Q: What surface of the target does the binder cover?

A: The target is a glutaredoxin family protein from an Acidimicrobiia bacterium. The binder, a nanobody, covers its C-terminal helix, a neighbouring strand and nearby loops. All structures and outcomes here are computed predictions, with nothing measured in an assay.

Q: These are the sequences, numbered sequentially along each chain, with no antibody scheme.

Target: MMVDRPYVELITKDNCPLCESGADTLRRATSKFKIDIREIDIFDDDDIYDAYSTRVPVVLAPNGSVIDEGKLSQAKLTPALLRLKVSG

Starting binder: QWQLVESGGGLVQAGGSLRLSCTASGFTFKIYLMGWYRQTAGNEREWVAFISNNGRTFYADSVKGRFTISRDNAKNTVYLQMNSLKPEDTAVYYCATLGAEPGRYIIYWGQGTPVTVSS

The two are predicted to dock like this:
């Protein structure tokens, strides 16, 4: 069977302009590489809230490593996404 | 410890060509994705081209067809061949690779090499 599409997690919250602009930046970066975005609201899980509530938005690789956080940038996102795409 | 050193920048007329080189040290070059970025004053760095460890290449739309990225793993060197240069290509060009510390991704940068394309 073929492996499912690669994904990243976007840790986010409502009423957060930086999160909204970050989601737009992430969507632009991922659309070219067919990488799925899984959004997680900090209020959905106490451990997520404790780890990330002051750091949002946060982009995580599937293994939990932080790809980028705060003011997300195409420069930092793109090589990480490409690595996920080609490293399988 | 990880070092990236760019060379080959300079002044060239529109329509001309330049070849940039980046020599790496302090890590196992052949297993890492390598890339080129560029930056103009007042703007964020933008990616230009990437080459994977097995030679797959990726280009920004603005340079596709004019620039070619390549690597020589025996020399720990990545190249950017820039043809049909336009004044819009004027920038400082940076070599980059993506490393990882435990728990986060980090981009390692070279010092940059300036390229000026005059009309």
């Amino acid at each position: 069977m073929m492996v499912d599409r690669p994904y990243v997690e976007l840790i986010t919250k409502d009423n957060c302009p930086l999160c909204e602009s970050g989601a737009d930046t992430l969507r632009r970066a991922t659309s070219k590489f067919k990488i799925d975005i899984r959004e997680i609201d900090i209020f959905d899980d106490d451990d997520i809230y404790d780890a990330y509530s002051t750091r949002v938005p946060v982009v995580l690789a599937p293994n939990g490593s932080v790809i980028d956080e705060g003011k997300l940038s195409q420069a930092k996102l793109t090589p990480a996404l490409l690595r996920l795409k080609v490293s399988g | 410890q990880w070092q990236l050193v760019e060379s080959g920048g300079g002044l060239v007329q529109a329509g001309g060509s330049l070849r940039l080189s980046c020599t790496a040290s302090g890590f196992t070059f052949k297993i890492y994705l390598m890339g080129w970025y560029r930056q103009t004053a007042g703007n964020e760095r933008e990616w230009v081209a990437f080459i994977s460890n097995n030679g797959r290449t990726f280009y920004a739309d603005s340079v596709k067809g004019r620039f070619t990225i390549s690597r020589d793993n025996a020399k720990n060197t990545v190249y950017l061949q820039m043809n049909s240069l336009k004044p819009e290509d004027t920038a400082v060009y940076y070599c980059a690779t993506l490393g990882a510390e435990p728990g986060r991704y980090i981009i390692y940068w070279g010092q940059g090499t300036p390229v000026t394309v005059s009309s």

How do they meet?

A: The binder's Leu33, Tyr37, Trp47, Phe50, Ser52, Phe58, Leu98 and Ile107 line the target helix from Ala75 to Val86. In CDR3, Gly103 and Tyr105 form backbone hydrogen bonds with the target's Val66, while framework Asp61 pairs with the target's Lys32. Each candidate is compared with the template, the best design so far.

Q: Does aspartate in place of Tyr32, in CDR1, make a better binder?

A: Yes, it is predicted to be far better, and it becomes the template. The tyrosine has no lasting contact, whereas aspartate forms a salt bridge with the target's Arg83. The binder's Leu33 and Gly99 also gain contact with that arginine, so the negative charge may help position it.

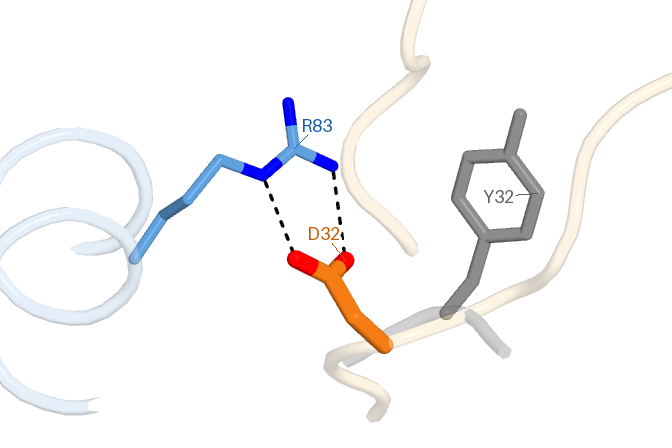
Aspartate (orange) in place of the binder's Tyr32 (gray), with the target's Arg83 (blue). Dashes in these pictures mark polar contacts in a single prediction; the text follows the consensus of the predictions, so the two can differ.

Q: Are glutamine in place of Gly99 and phenylalanine in place of Tyr105, both in CDR3, beneficial, detrimental or neutral together?

A: Strongly detrimental, by prediction. The binder's Leu98 and position 99 lose their backbone hydrogen bonds to the target's Arg83. Phenylalanine keeps most of the ring's contacts but loses the backbone pairing with the target's Val66. Either swap could be responsible.

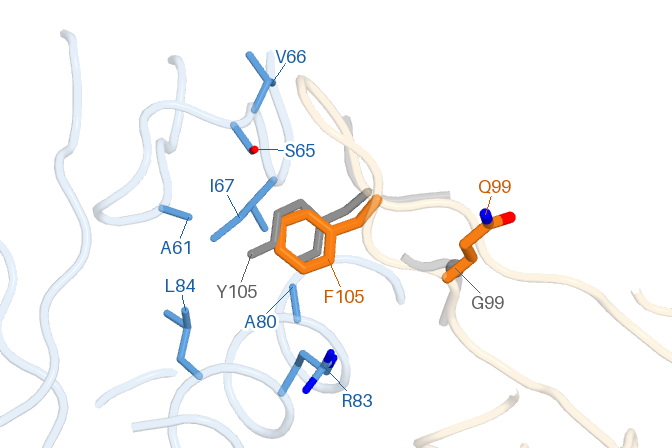
Glutamine and phenylalanine in place of the binder's Gly99 and Tyr105, with target residues including Val66, Ile67 and Arg83.

Q: Is phenylalanine in place of Leu98, in CDR3, an upgrade or a downgrade?

A: A large predicted downgrade. Leucine rests against the target's Pro79 and Arg83. Phenylalanine keeps the proline contact and a backbone bond to the arginine, but loses the packing against it. The binder's Leu33, Phe50 and Ser52 also lose helix contacts, suggesting that the ring is too bulky.

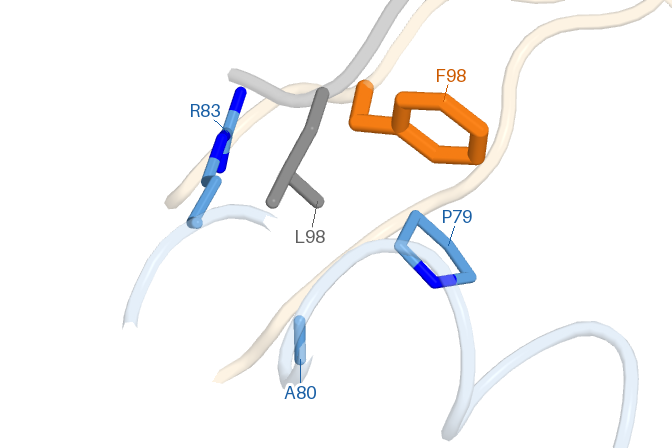
Phenylalanine in place of the binder's Leu98, beside the target's Pro79, Ala80 and Arg83.

Q: Would serine in place of Lys30, in CDR1, with threonine in place of Leu98, tighten or loosen the grip?

A: It is expected to loosen greatly. Binder position 30 has no stable contact either way. The short threonine loses both packing and backbone bonding with the target's Arg83, and the binder's Arg56 ends up near the target's similarly charged Lys85. The contacts implicate threonine, though neither swap is tested alone.

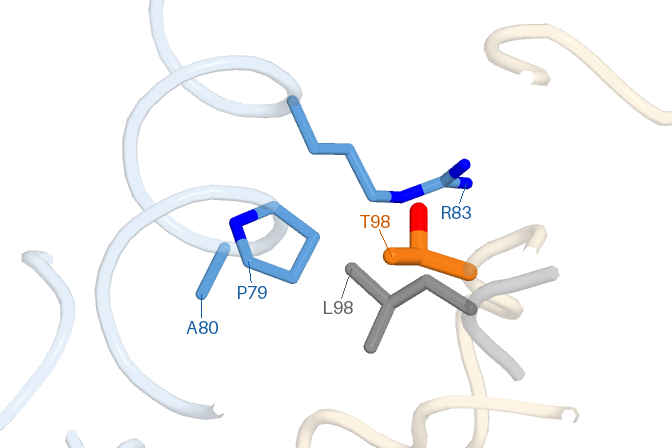
Threonine in place of the binder's Leu98, with the target's Pro79, Ala80 and Arg83.

Q: Does arginine in place of Pro102, in CDR3, improve on the template?

A: No, they are predicted to be on par, so the template stays. Proline only grazes the target's Ser65, and arginine finds no regular partner. The binder's Leu98 and Gly99 lose backbone bonds to the target's Arg83, so those bonds alone seem not to decide the outcome.

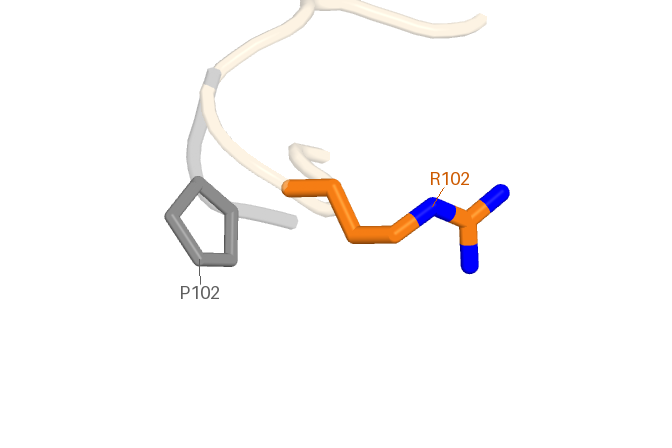
Arginine in place of the binder's Pro102, with the old binder overlaid on the new pose and no target residue near enough to draw.

Q: Which label fits isoleucine in place of Phe50 plus aspartate in place of Ser52, in CDR2: beneficial, detrimental or neutral?

A: Detrimental, by a wide computed margin. Isoleucine keeps the target's Leu82 but loses Pro79. Aspartate still meets the target's Val86, while the binder's Phe58 no longer does. Reduced hydrophobic coverage and a charge beside valine are both plausible costs.

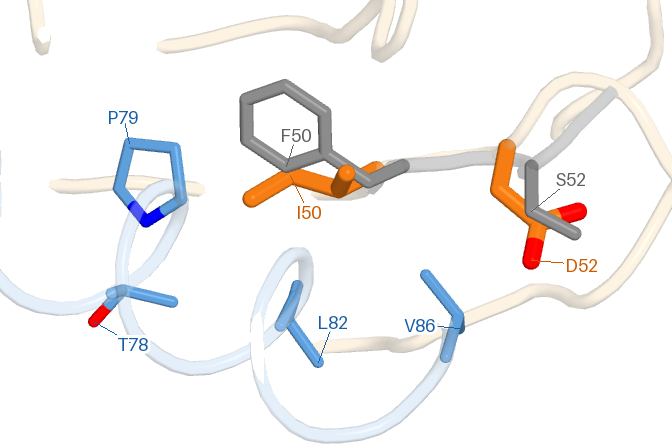
Isoleucine and aspartate in place of the binder's Phe50 and Ser52, with the target's Thr78, Pro79, Leu82 and Val86.

Q: Is tryptophan in place of Phe50, with glutamate in place of Leu98, an upgrade or a downgrade?

A: A steep downgrade in the prediction. Both original side chains lie against the target's Pro79, where added bulk and charge may fit poorly. This candidate cannot be placed reliably on the target, so its contacts offer no explanation.

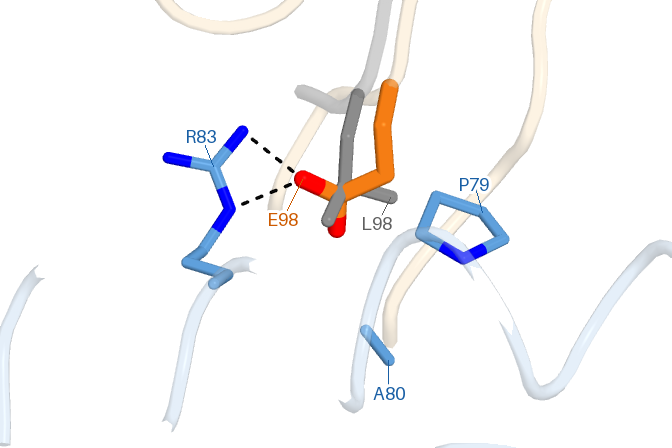
Glutamate in place of the binder's Leu98, with the target's Pro79, Ala80 and Arg83.

Q: Would tyrosine in place of Phe50 tighten or loosen the hold?

A: Loosen it, according to the model. Both rings touch the target's Pro79 and Leu82, so the contacts do not explain the loss. The added hydroxyl may be costly to bury against this nonpolar patch.

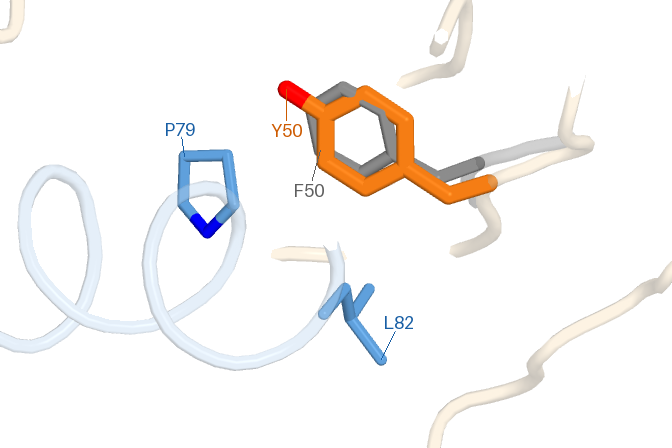
Tyrosine in place of the binder's Phe50, beside the target's Pro79 and Leu82.

Q: Is the binder better with alanine in place of Gly99 and phenylalanine in place of Tyr105?

A: No, it is predicted to be much poorer. Alanine merely brushes the target's Arg83, without glycine's backbone bond. Phenylalanine retains most contacts, including the backbone pairing with the target's Val66. The loop may need glycine's flexibility or tyrosine's hydroxyl, but these paired swaps cannot show which.

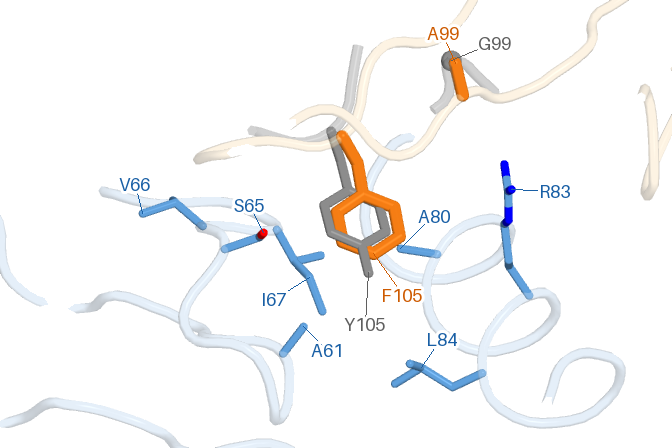
Alanine and phenylalanine in place of the binder's Gly99 and Tyr105, with target residues including Val66, Ala80 and Arg83.

Q: Is valine in place of Ala100 with aspartate in place of Tyr105, both in CDR3, beneficial, detrimental or neutral?

A: Highly detrimental, as modelled. In the template, alanine only skims the target's Arg83, while tyrosine spans the target's Ala61, Ser65, Val66, Ile67 and Ala80. Replacing that ring with a small charged group is the likelier problem, although the new arrangement is too uncertain to interpret.

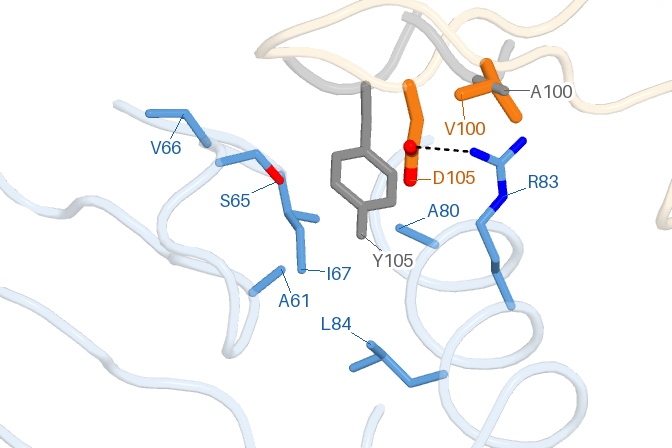
Valine and aspartate in place of the binder's Ala100 and Tyr105, with target residues including Ser65, Ile67 and Arg83.

Q: Is glutamate in place of Leu98, on its own, an upgrade or a downgrade?

A: A major predicted downgrade. Glutamate touches the target's Pro79, hydrogen-bonds to the backbone of Ala80 and forms a salt bridge with Arg83, though the binder's Gly99 and Arg56 lose contacts. Those changes hardly explain so large a drop. Perhaps stripping water from the carboxylate costs more than its bonds repay.

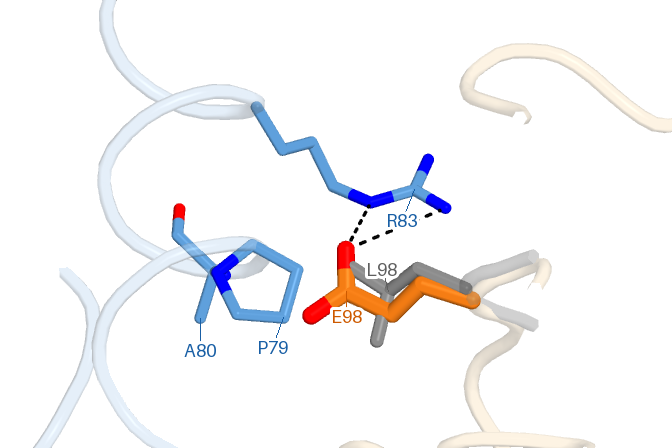
Glutamate in place of the binder's Leu98, near the target's Pro79, Ala80 and Arg83.

Q: Would phenylalanine in place of Ser52 tighten or loosen the grip?

A: Tighten it, the prediction says, and this swap joins Asp32 in the template. Serine reaches only the target's Val86, while the ring covers Leu82, Arg83 and Val86, and the binder's Phe58 gains the target's Lys85. Broader hydrophobic coverage apparently outweighs losing the Asp32 salt bridge and some helix contacts of the binder's Leu33.

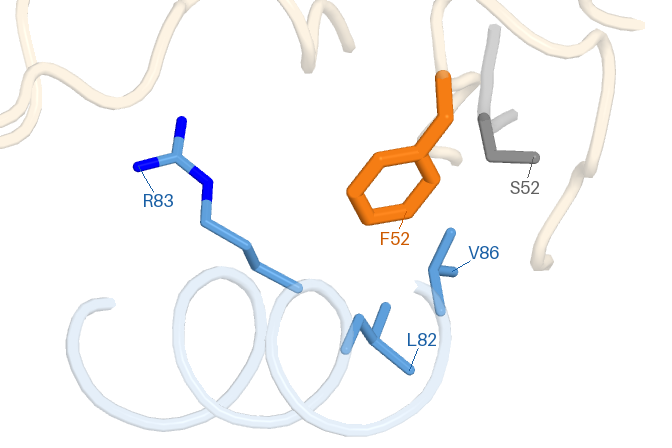
Phenylalanine in place of the binder's Ser52, with the target's Leu82, Arg83 and Val86.

Q: Do glutamine in place of Leu33, in CDR1, and tryptophan in place of Arg104, in CDR3, make a better binder?

A: No, predicted binding is about level, and neither is kept. Glutamine adds a hydrogen bond to the backbone of the target's Pro79, and the binder's Asp32 regains its salt bridge. Tryptophan removes a positive charge near the target's Arg55 but gives up a salt bridge with its Glu69. Gains and losses may cancel.

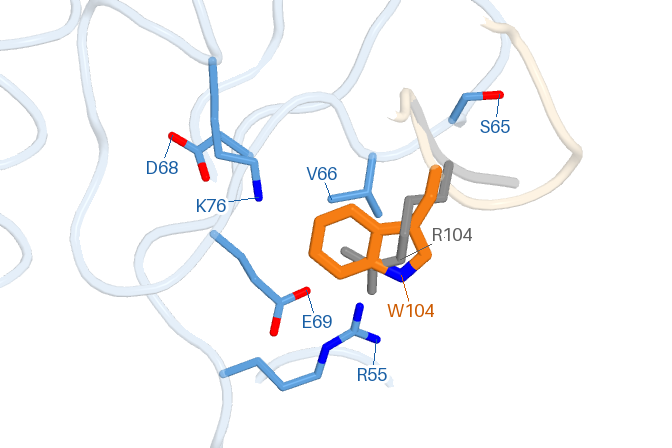
Tryptophan in place of the binder's Arg104, with target residues including Arg55, Val66 and Glu69.

Q: Taken alone, is valine in place of Ala100 beneficial, detrimental or neutral?

A: Neutral in the model, leaving the template unchanged. Alanine has no persistent contact here, and valine only brushes the target's Arg83, while the binder's Leu98 loses its backbone bond to that residue. The added bulk seems to cover little surface.

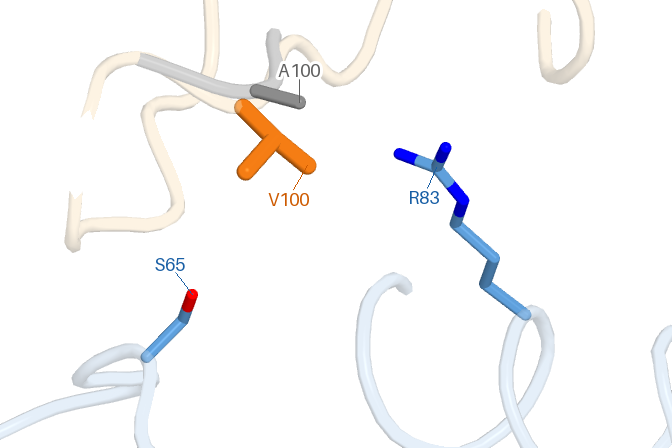
Valine in place of the binder's Ala100, with the target's Ser65 and Arg83.

Q: Is isoleucine in place of Phe58, in CDR2, an upgrade or a downgrade?

A: A large computed downgrade. The ring lies across the target's Leu82, Lys85 and Val86. Isoleucine keeps Leu82 and reaches the target's Phe33 but loses the others, suggesting that this end of the helix suits a broad, flat side chain.

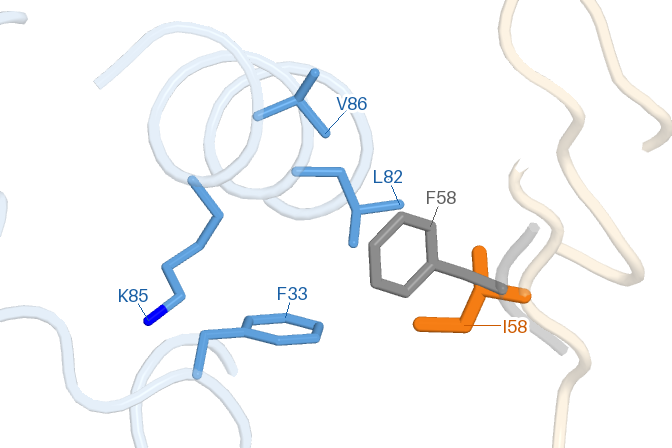
Isoleucine in place of the binder's Phe58, with the target's Phe33, Leu82, Lys85 and Val86.

Q: Would serine in place of Arg56, in CDR2, tighten or loosen the hold?

A: Likely neither, by prediction, so arginine stays. It makes only glancing contact with the target's Lys85 and Val86, and serine still grazes Val86. This position appears peripheral.

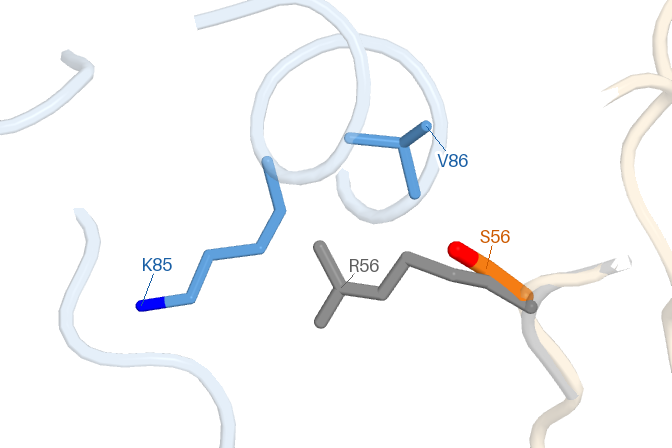
Serine in place of the binder's Arg56, near the target's Lys85 and Val86.

Q: Does combining valine in place of Ala100 with arginine in place of Pro102 give a better binder?

A: Yes, it is predicted to be better, and both enter the template. Neither original residue holds a contact. Valine lightly touches the target's Ser65 and Arg83, arginine has no settled partner, and the binder's Asp32 recovers its salt bridge with Arg83. Each swap is neutral alone, arginine on an earlier template, so together they may subtly reshape the loop. The bridge is an incomplete explanation, since it also returns in a neutral candidate.

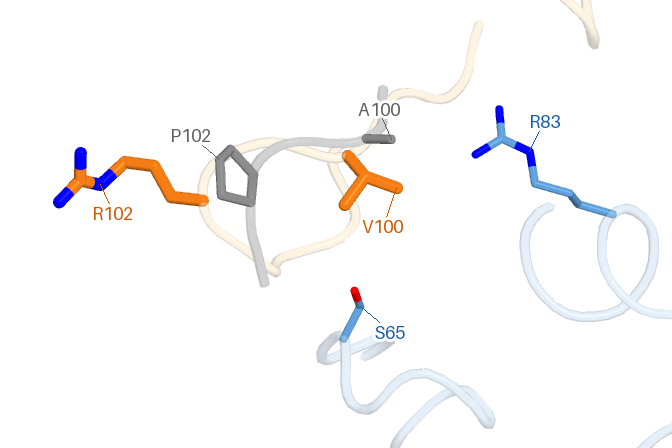
Valine and arginine in place of the binder's Ala100 and Pro102, with the target's Ser65 and Arg83.

Q: Is asparagine in place of Arg104 beneficial, detrimental or neutral?

A: Neutral, as computed, and it is not kept. Arginine pairs with the target's Glu69 but sits near its Arg55, whereas asparagine just skims the target's Val66. Losing an attraction and a repulsion together may balance out.

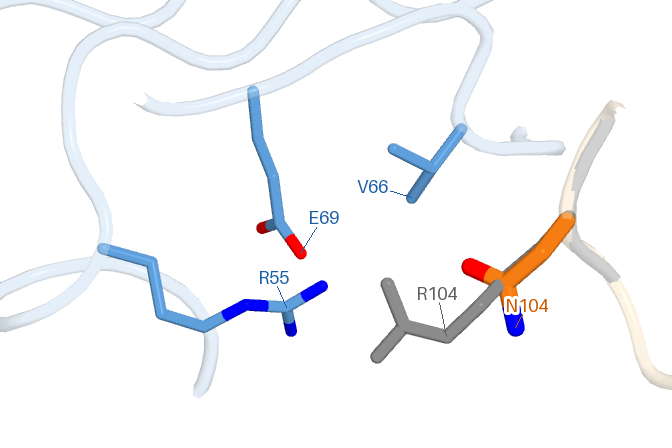
Asparagine in place of the binder's Arg104, with the target's Arg55, Val66 and Glu69.

Q: Which design is best overall?

A: The one with aspartate in place of Tyr32, phenylalanine in place of Ser52, valine in place of Ala100 and arginine in place of Pro102. It is predicted to bind far better than the start, with a confidently modelled interface.

Its sequence: QWQLVESGGGLVQAGGSLRLSCTASGFTFKIDLMGWYRQTAGNEREWVAFIFNNGRTFYADSVKGRFTISRDNAKNTVYLQMNSLKPEDTAVYYCATLGVERGRYIIYWGQGTPVTVSS

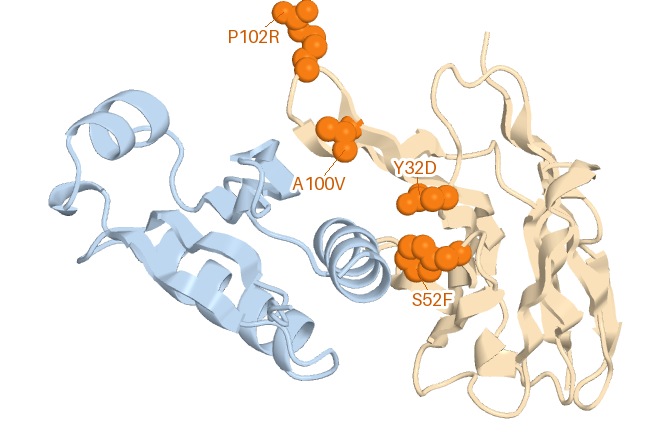
The whole final complex, with the target pale blue, the binder pale orange and side chains that differ from the start as orange spheres.

Q: What does this target want from a binder?

A: The predictions favor hydrophobic coverage of the target helix from Pro79 to Val86, using phenylalanines at binder positions 50, 52 and 58 and leucine at 98, plus aspartate at 32 for the target's Arg83. They favor keeping the binder's Gly99 and Tyr105, with CDR3 backbone pairing to the target's Val66, and adding Val100 and Arg102 together. Binder positions 56 and 104 look tolerant.

On the binder, the predictions argue against a ring, a short polar group or a negative charge at 98, a hydroxyl on the ring at 50, and losing the ring at 58. An extra salt bridge is not necessarily a gain when it replaces a well-fitting hydrophobic side chain.